# Side-chain recognition between a minibinder and a collectin-46-like protein

The target is a collectin-46-like protein from Saccoglossus kowalevskii, or possibly one domain of it.

Target sequence: MTWEDAKAACESFSWKLAEIRSQAQQDAVKAILPAGNNHYWIGVKDVVGDNKNYEYATGGSVIYTDWSSNEPNNYKGTAEDCVELRGDHDYEWNDVPCSNKMAAVCEFK

Starting minibinder: MRLPEVIAAALPDLGVHNGVLVIDIGRPFGPLPNEFPPSASPEIRRRLRRFFRALRRAGVTELTWRLRPDLVAIVRFRDRDGEPWTLTFRLPQ

Modelled complex:
């Protein structure tokens, strides 16, 4: 699934891509993820492409982050606007092209 | 009822409230062993079996699953269009 496909998949349940707002939420998400080099979409996007102003998919500026070392990196000439959890970095945040395909973390109440 | 609606209705009945669902749609999968660990209570087993019946009524095929001792459930199936799904979620104790 691309990031947009993942967003639509979560919305088909009447849910959303996970909007991680605290270390406690980050830890809770990591607790169910399998060990290994896996990648998961979350509901965070760089809406203006400046590599520093990230928003939740449902709106609002991101305050809490868990960026991997040297992230976010907007590789020159590349639109890496969407955020993943990357298993090879303990599911820390990484920015990647929104066209990449991976699984998704949906959030529900 | 459509498959996403079946899933959304079933998670509260499993006791999964205010949580996350990991979904992977379109990734090929292998079968899971369909095993309960000793830590799975009779109630947890009954709730999961009810969930599996609801999925089958919704037209899924090739349904396999694993429940980890820490109560993380992994469920794999094909939807009506043959698209592969993997669901991962944690059950309460």
């Amino acid at each position: 699934m691309t990031w947009e496909d993942a967003k639509a998949a979560c919305e088909s349940f009447s849910w959303k891509l996970a909007e991680i707002r605290s270390q406690a939420q980050q830890d809770a998400v990591k607790a169910i993820l399998p060990a290994g080099n896996n990648h998961y979409w979350i509901g965070v996007k760089d809406v203006v492409g400046d590599n520093k102003n990230y928003e939740y998919a449902t709106g609002g500026s991101v305050i809490y982050t868990d960026w991997s070392s040297n992230e976010p990196n907007n590789y020159k000439g590349t639109a890496e606007d969407c955020v993943e959890l990357r298993g090879d970095h303990d599911y820390e945040w990484n920015d990647v092209p929104c066209s990449n395909k991976m699984a998704a973390v949906c959030e529900f109440k | 009822m459509r498959l996403p609606e079946v899933i959304a209705a079933a998670l509260p009945d499993l006791g999964v409230h205010n949580g996350v669902l990991v979904i992977d749609i379109g990734r090929p999968f292998g079968p899971l062993p369909n095993e309960f660990p000793p830590s799975a209570s009779p109630e947890i087993r009954r709730r999961l079996r009810r969930f599996f019946r609801a999925l089958r009524r919704a037209g899924v095929t090739e349904l396999t699953w694993r429940l980890r001792p820490d109560l993380v459930a992994i469920v794999r199936f094909r939807d009506r269009d043959g698209e592969p799904w993997t669901l991962t979620f944690r059950l309460p104790q």

All structures and binding effects described here are computed, and none has been measured.

## The first helix and first strand

The first mutant of the binder combines P4D, in its first helix, with I23L, in its first strand, and outperforms the starting design in silico. Asp4 lies against the target's Ser12 and Phe13, as proline did. Leu23 inherits isoleucine's contacts with target Met1, Ala9, Phe13 and Cys106, and its backbone hydrogen bond to Ala104. Leucine may fit this nonpolar patch more comfortably, but neither replacement can be credited alone. Both are kept, and this design becomes the reference for the mutants that follow.

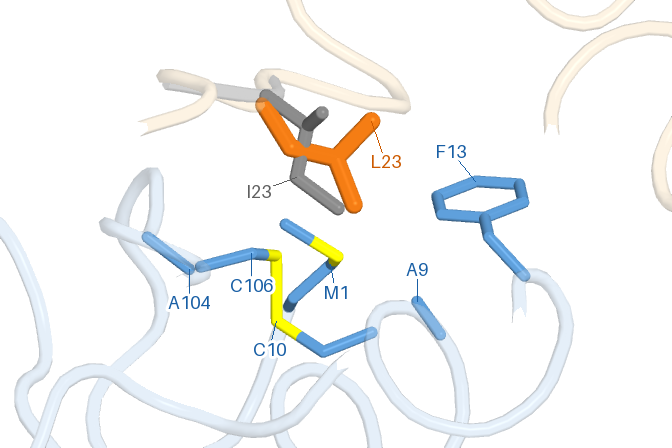
I23L beside target Met1, Ala9, Phe13 and Cys106, with the old side chain gray, the new one orange and target residues blue. The close-ups each come from a single predicted structure, whose polar contacts are dashed; some don't hold up in repeat predictions, and the text doesn't count them.

Adding L21W and L23Y is predicted to impair binding severely. Trp21 retains leucine's contacts with the target's Phe13 and Trp15 and adds packing on Cys106, while Tyr23 loses its own packing on that cysteine. Both backbone hydrogen bonds survive, so the likelier difficulty is fitting two large rings on the same face of the strand. The reference stands.

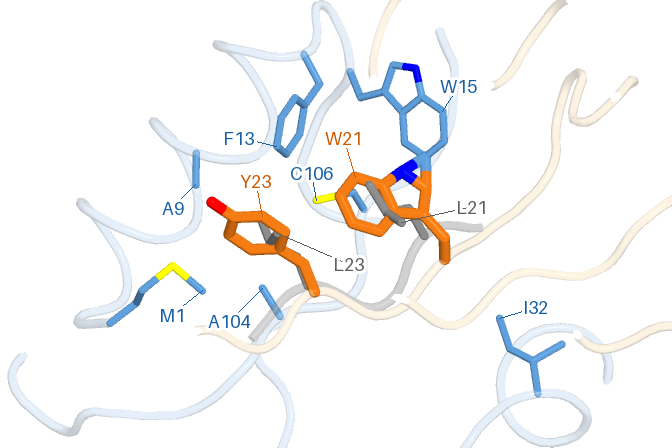
L21W and L23Y with target Phe13, Trp15, Ala104 and Cys106.

With V16Q and V20L, predicted binding is essentially unchanged. In the binder's loop, Val16 rested on target Trp15, whereas Gln16 only grazes Phe108. On the strand, Leu20 extends valine's contacts with target Ile32 and Val105 to Ala28, Val29 and Glu107. A gain may offset a loss, or both replacements may be neutral; neither is adopted.

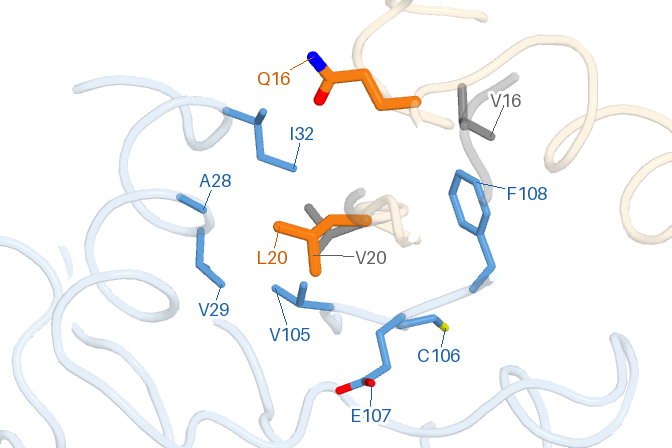
V20L and V16Q near target Val29, Ile32, Val105 and Phe108.

The L11N and V22I mutant is a much poorer predicted binder. Asn11 still meets the target's Trp15 and also reaches Phe108, while Ile22 adds Val105 to valine's partners, Ile32, Leu33 and Tyr40. These added contacts do not explain the decline. Placing a polar amide against aromatic rings could be costly, as could crowding at position 22.

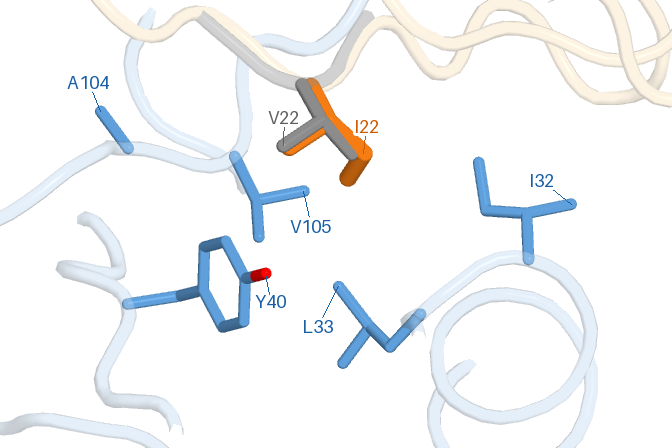
V22I among target Ile32, Leu33, Tyr40 and Val105.

Pairing I7P with T88S also underperforms by a wide margin in silico. Pro7 touches target Phe13 as isoleucine did, and Ser88, in the fourth strand, loses threonine's marginal contact with target Ile32. The binder shifts, pulling its Asp4 off the target and its Val22 off Ile32. Proline lacks a backbone amide hydrogen and may distort the helix that positions these contacts.

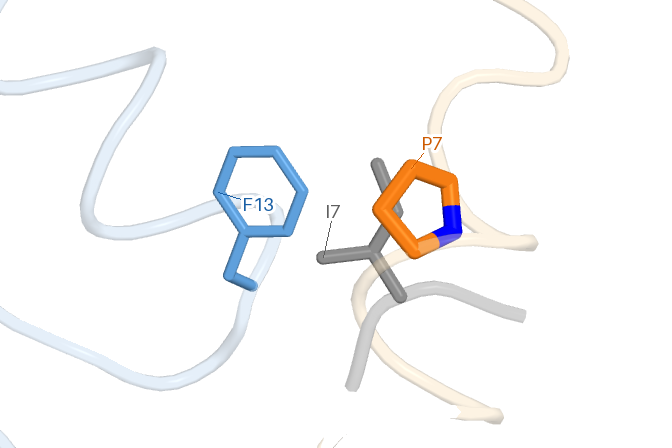
I7P next to target Phe13.

A8L together with L23M performs about as well as the reference in silico. Leu8 reaches beyond alanine's partner, target Phe13, to Trp15. Met23 gives up the target's Met1 and gains Trp15, while holding Ala9, Phe13, Cys106 and the backbone bond. A flexible nonpolar chain seems acceptable at position 23, but the reference keeps Ala8 and Leu23.

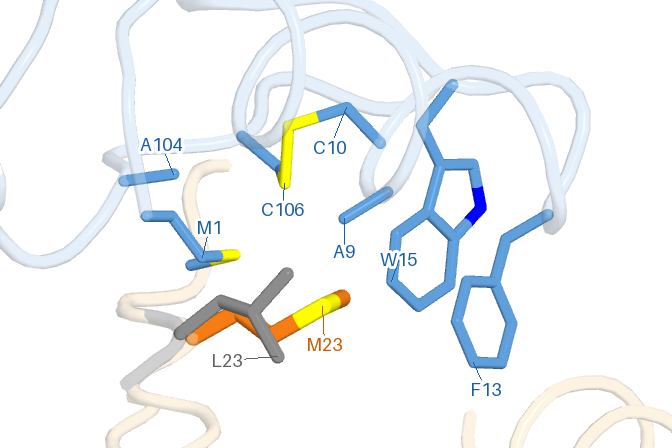
L23M surrounded by target Met1, Ala9, Phe13, Trp15 and Cys106.

## The strand pairing and neighboring loop

The combination of L21E and D24S is predicted to impair binding greatly. In the reference, Leu21 packs against target Phe13 and Trp15, and Asp24 against Ala103. The mutant cannot be placed on the target with confidence, so its contacts are unknown. Burying a carboxylate beside two aromatic rings is a plausible cause, though Ser24 may contribute.

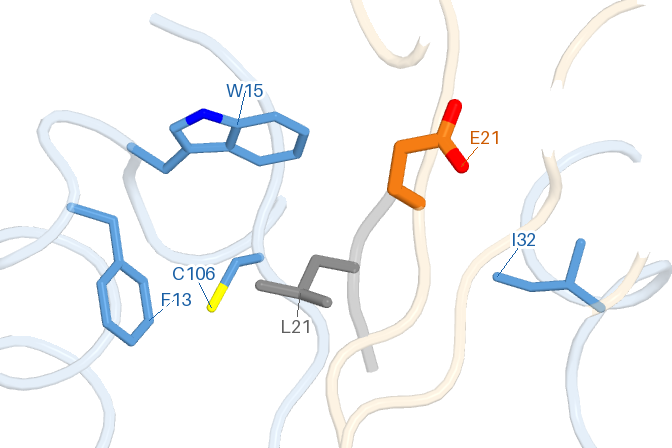
L21E, overlaid on the reference pose, with target Phe13, Trp15 and Cys106.

A mutant carrying V16W and L23Y is likewise a far poorer predicted binder. It yields no reliable bound arrangement to compare with the reference, where Val16 touches target Trp15 and Leu23 sits against Ala9 and Phe13. Tyr23 has now accompanied two large losses with different partners, which suggests, without proving, that its ring is too bulky here.

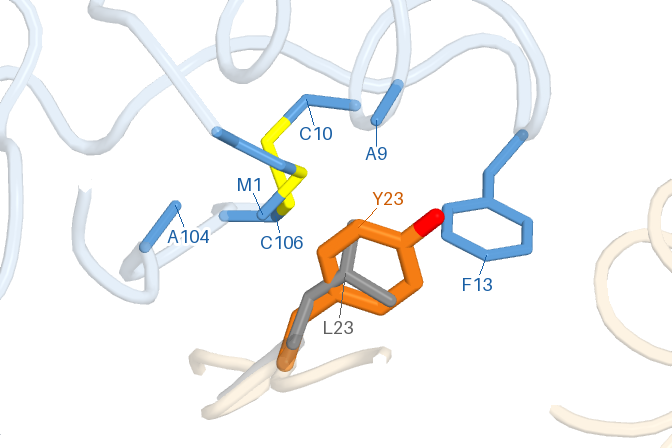
L23Y with target Met1, Ala9, Phe13 and Cys106.

I7M with L21K underperforms heavily in silico. Met7 adds the target's Trp15 to the existing Phe13 contact. Lys21 keeps Trp15 and the backbone bond to Cys106, but exchanges Phe13 for Phe108. Its hydrocarbon stem can lie along a ring, yet its charged tip finds no acidic partner, so partial burial probably costs hydration with little in return.

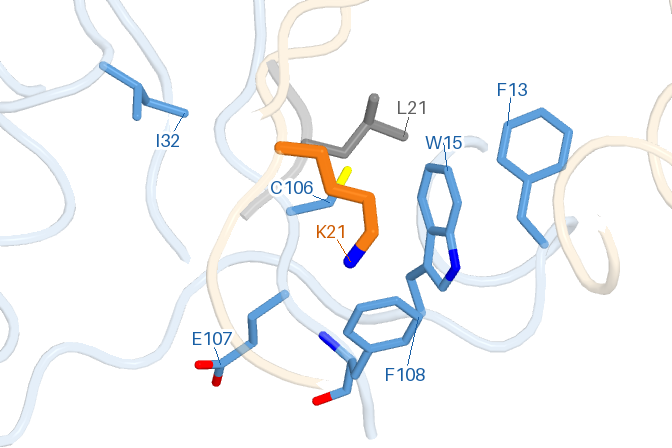
L21K near target Phe13, Trp15, Cys106 and Phe108.

Introducing G19R and I25E, toward opposite ends of the first strand, gives a much poorer predicted binder. Gly19 only brushed the target in the reference; Arg19 packs on its Phe108 and Lys109 and forms a backbone hydrogen bond with Phe108. Glu25, however, nearly loses isoleucine's contact with target Met1. The binder's Val20 and Leu21 also part from target Ile32 and Phe13, respectively, and the lost nonpolar packing may outweigh the new bond.

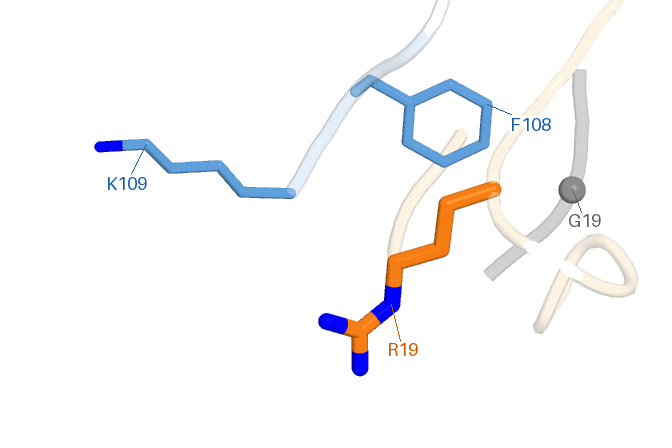
G19R alongside target Phe108 and Lys109.

For I7L and L21D, the prediction is again sharply impaired binding. Leu7 preserves isoleucine's contact with target Phe13. Asp21 loses that ring, though it retains Trp15 and the backbone bond to Cys106. All three charged residues tried at position 21 occur in much poorer predicted binders, which points to a site that disfavors either charge, although each came with a second replacement.

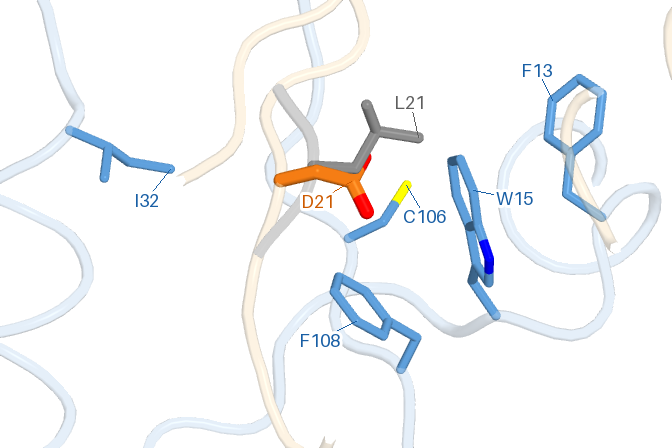
L21D with target Phe13, Trp15 and Cys106.

## The helix face and the strand beside it

The A8V and L11D mutant underperforms the reference in silico. Val8 stays on target Phe13, but Asp11 makes no lasting contact where leucine lay on Trp15. A new hydrogen bond from the binder's Arg68 to the backbone of target Ala31 evidently does not compensate. Together with the Asn11 mutant, this suggests that position 11 needs a nonpolar side chain.

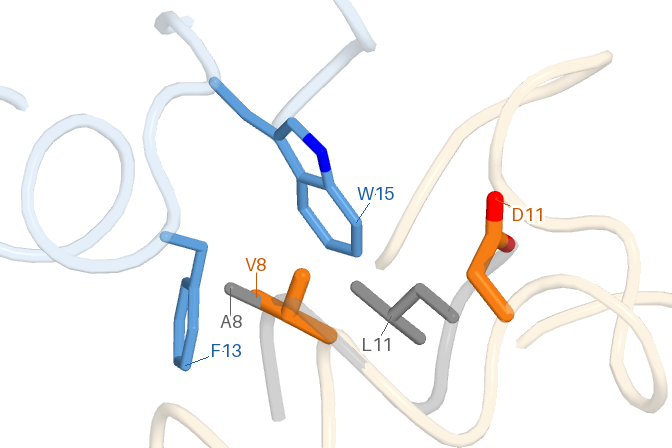
A8V and L11D near target Phe13 and Trp15.

Combining A8D with I25V is predicted to impair binding. Asp8 still touches target Phe13 and Val25 still touches Met1, so the contacts offer no explanation. A carboxylate may suit the phenyl ring less than alanine's methyl does, and valine gives the methionine less surface than isoleucine.

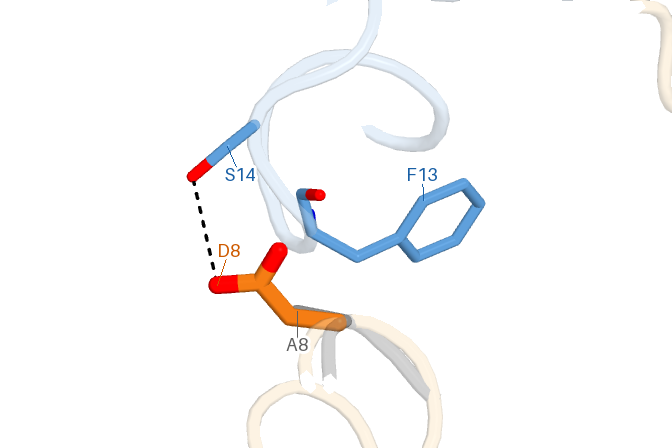
A8D beside target Phe13 and Ser14.

D4A plus D24E makes a poorer predicted binder. Ala4 keeps the target's Ser12 but no longer reaches Phe13, while Glu24 meets Ala103 just as aspartate did. The lost contact may matter, and so may the helix itself, since aspartate and proline are both well suited to a first helical turn.

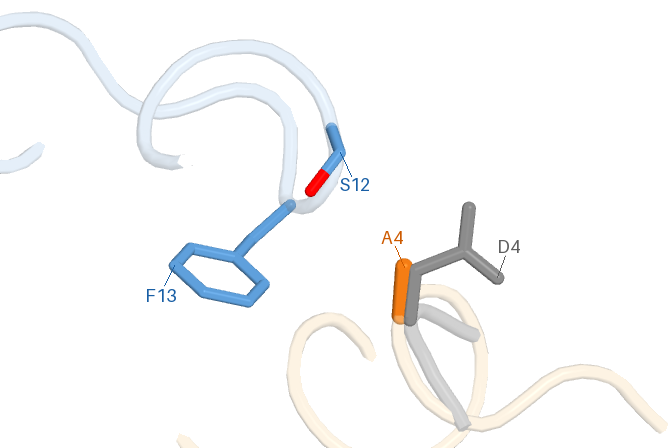
D4A next to target Ser12 and Phe13.

With D4F and V22W, the binder underperforms substantially in silico. Phe4 adds target Ala9 to Ser12 and Phe13. Trp22 keeps the target's Leu33 and Tyr40, but leaves Ile32 for Pro34 and Ala103, and the binder's neighboring Leu23 loses target Met1 and Ala9. The large indole may be disturbing how the strand is seated.

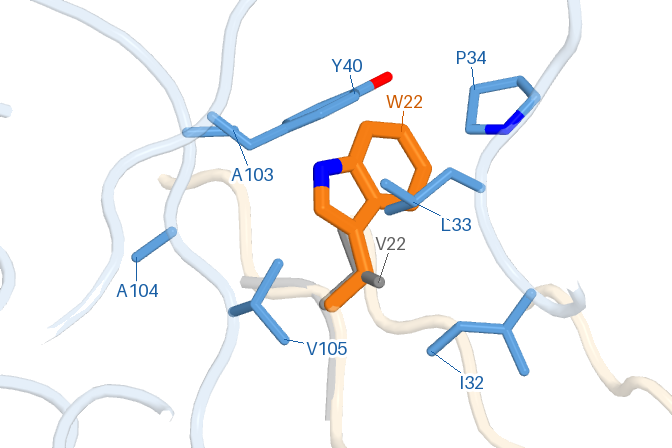
V22W among target Ile32, Leu33, Pro34, Tyr40 and Ala103.

The pair I7L and I25F is predicted to impair binding strongly. Leu7 remains on target Phe13 and Phe25 on Met1, leaving the loss unexplained by contacts. Both replacements preserve nonpolar character while removing isoleucine's branch next to the backbone, so shape may matter at one or both positions.

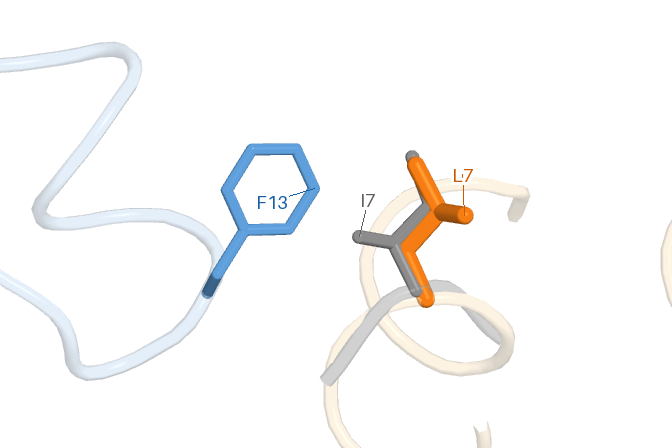
I7L against target Phe13.

A mutant with D4P and L21A outperforms the reference in silico. The restored Pro4 touches target Ser12 and Phe13, as aspartate did. Ala21 gives up Phe13 but retains Trp15 and the backbone bond to Cys106. Nearby, the binder's Ala8 gains target Trp15 and its Leu11 gains Phe108. A small, uncharged residue at position 21 may let the helix settle against these rings, though proline's share cannot be separated. Both replacements are kept.

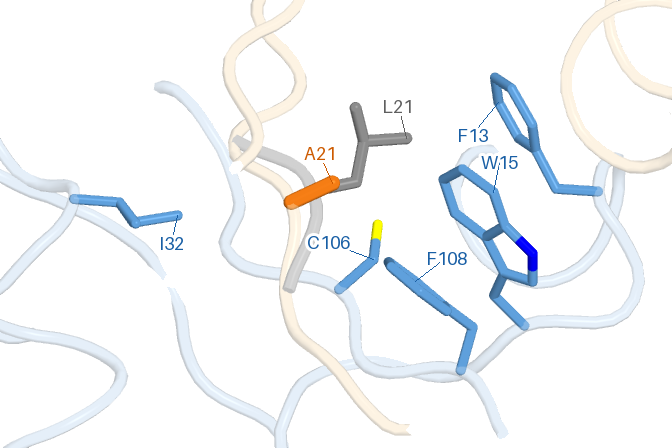
L21A with target Phe13, Trp15, Cys106 and Phe108.

## The interface as a whole

This last mutant is the best design of the series. It is a far better predicted binder than the starting design, and its interface is modelled with confidence. Because position 4 has returned to proline, it differs from the start only by L21A and I23L.

Final minibinder: MRLPEVIAAALPDLGVHNGVAVLDIGRPFGPLPNEFPPSASPEIRRRLRRFFRALRRAGVTELTWRLRPDLVAIVRFRDRDGEPWTLTFRLPQ

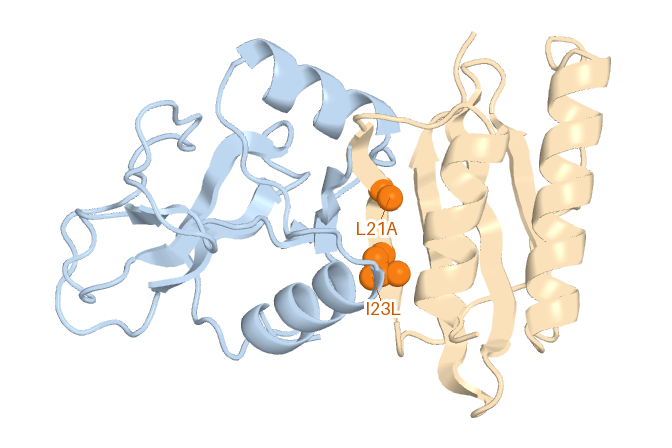
The final complex, with the target pale blue, the binder pale orange and the side chains that differ from the start shown as orange spheres.

The predictions favor a binder that pairs a strand with the target's own and covers the adjacent nonpolar surface with modest side chains. Backbone hydrogen bonds join binder residues 18, 19, 21 and 23 to target Lys109, Phe108, Cys106 and Ala104, respectively. On one face of that strand, position 21 does best with a small, uncharged residue, alanine, beside target Trp15. Position 23 suits an aliphatic chain against target Ala9, Phe13 and Cys106: leucine, with methionine apparently tolerated. On the other face, Val20 and Val22 cover target Ile32, with leucine seemingly acceptable at 20. Binder Asp24 and Ile25, on target Ala103 and Met1, are not bettered.

The helix covers the target's Phe13, Trp15 and Phe108. Here the predictions favor proline or aspartate at position 4, isoleucine at 7, a nonpolar residue such as alanine at 8, and leucine at 11.

They weigh against charge at 21, polar residues at 11, aspartate at 8, proline at 7, large rings at 21, 22, 23 or 25, and even isoleucine at 22. Since the replacements came in pairs, each preference is an inference, but the pattern is consistent: fit and nonpolar character appear to count for more than simply touching additional target residues.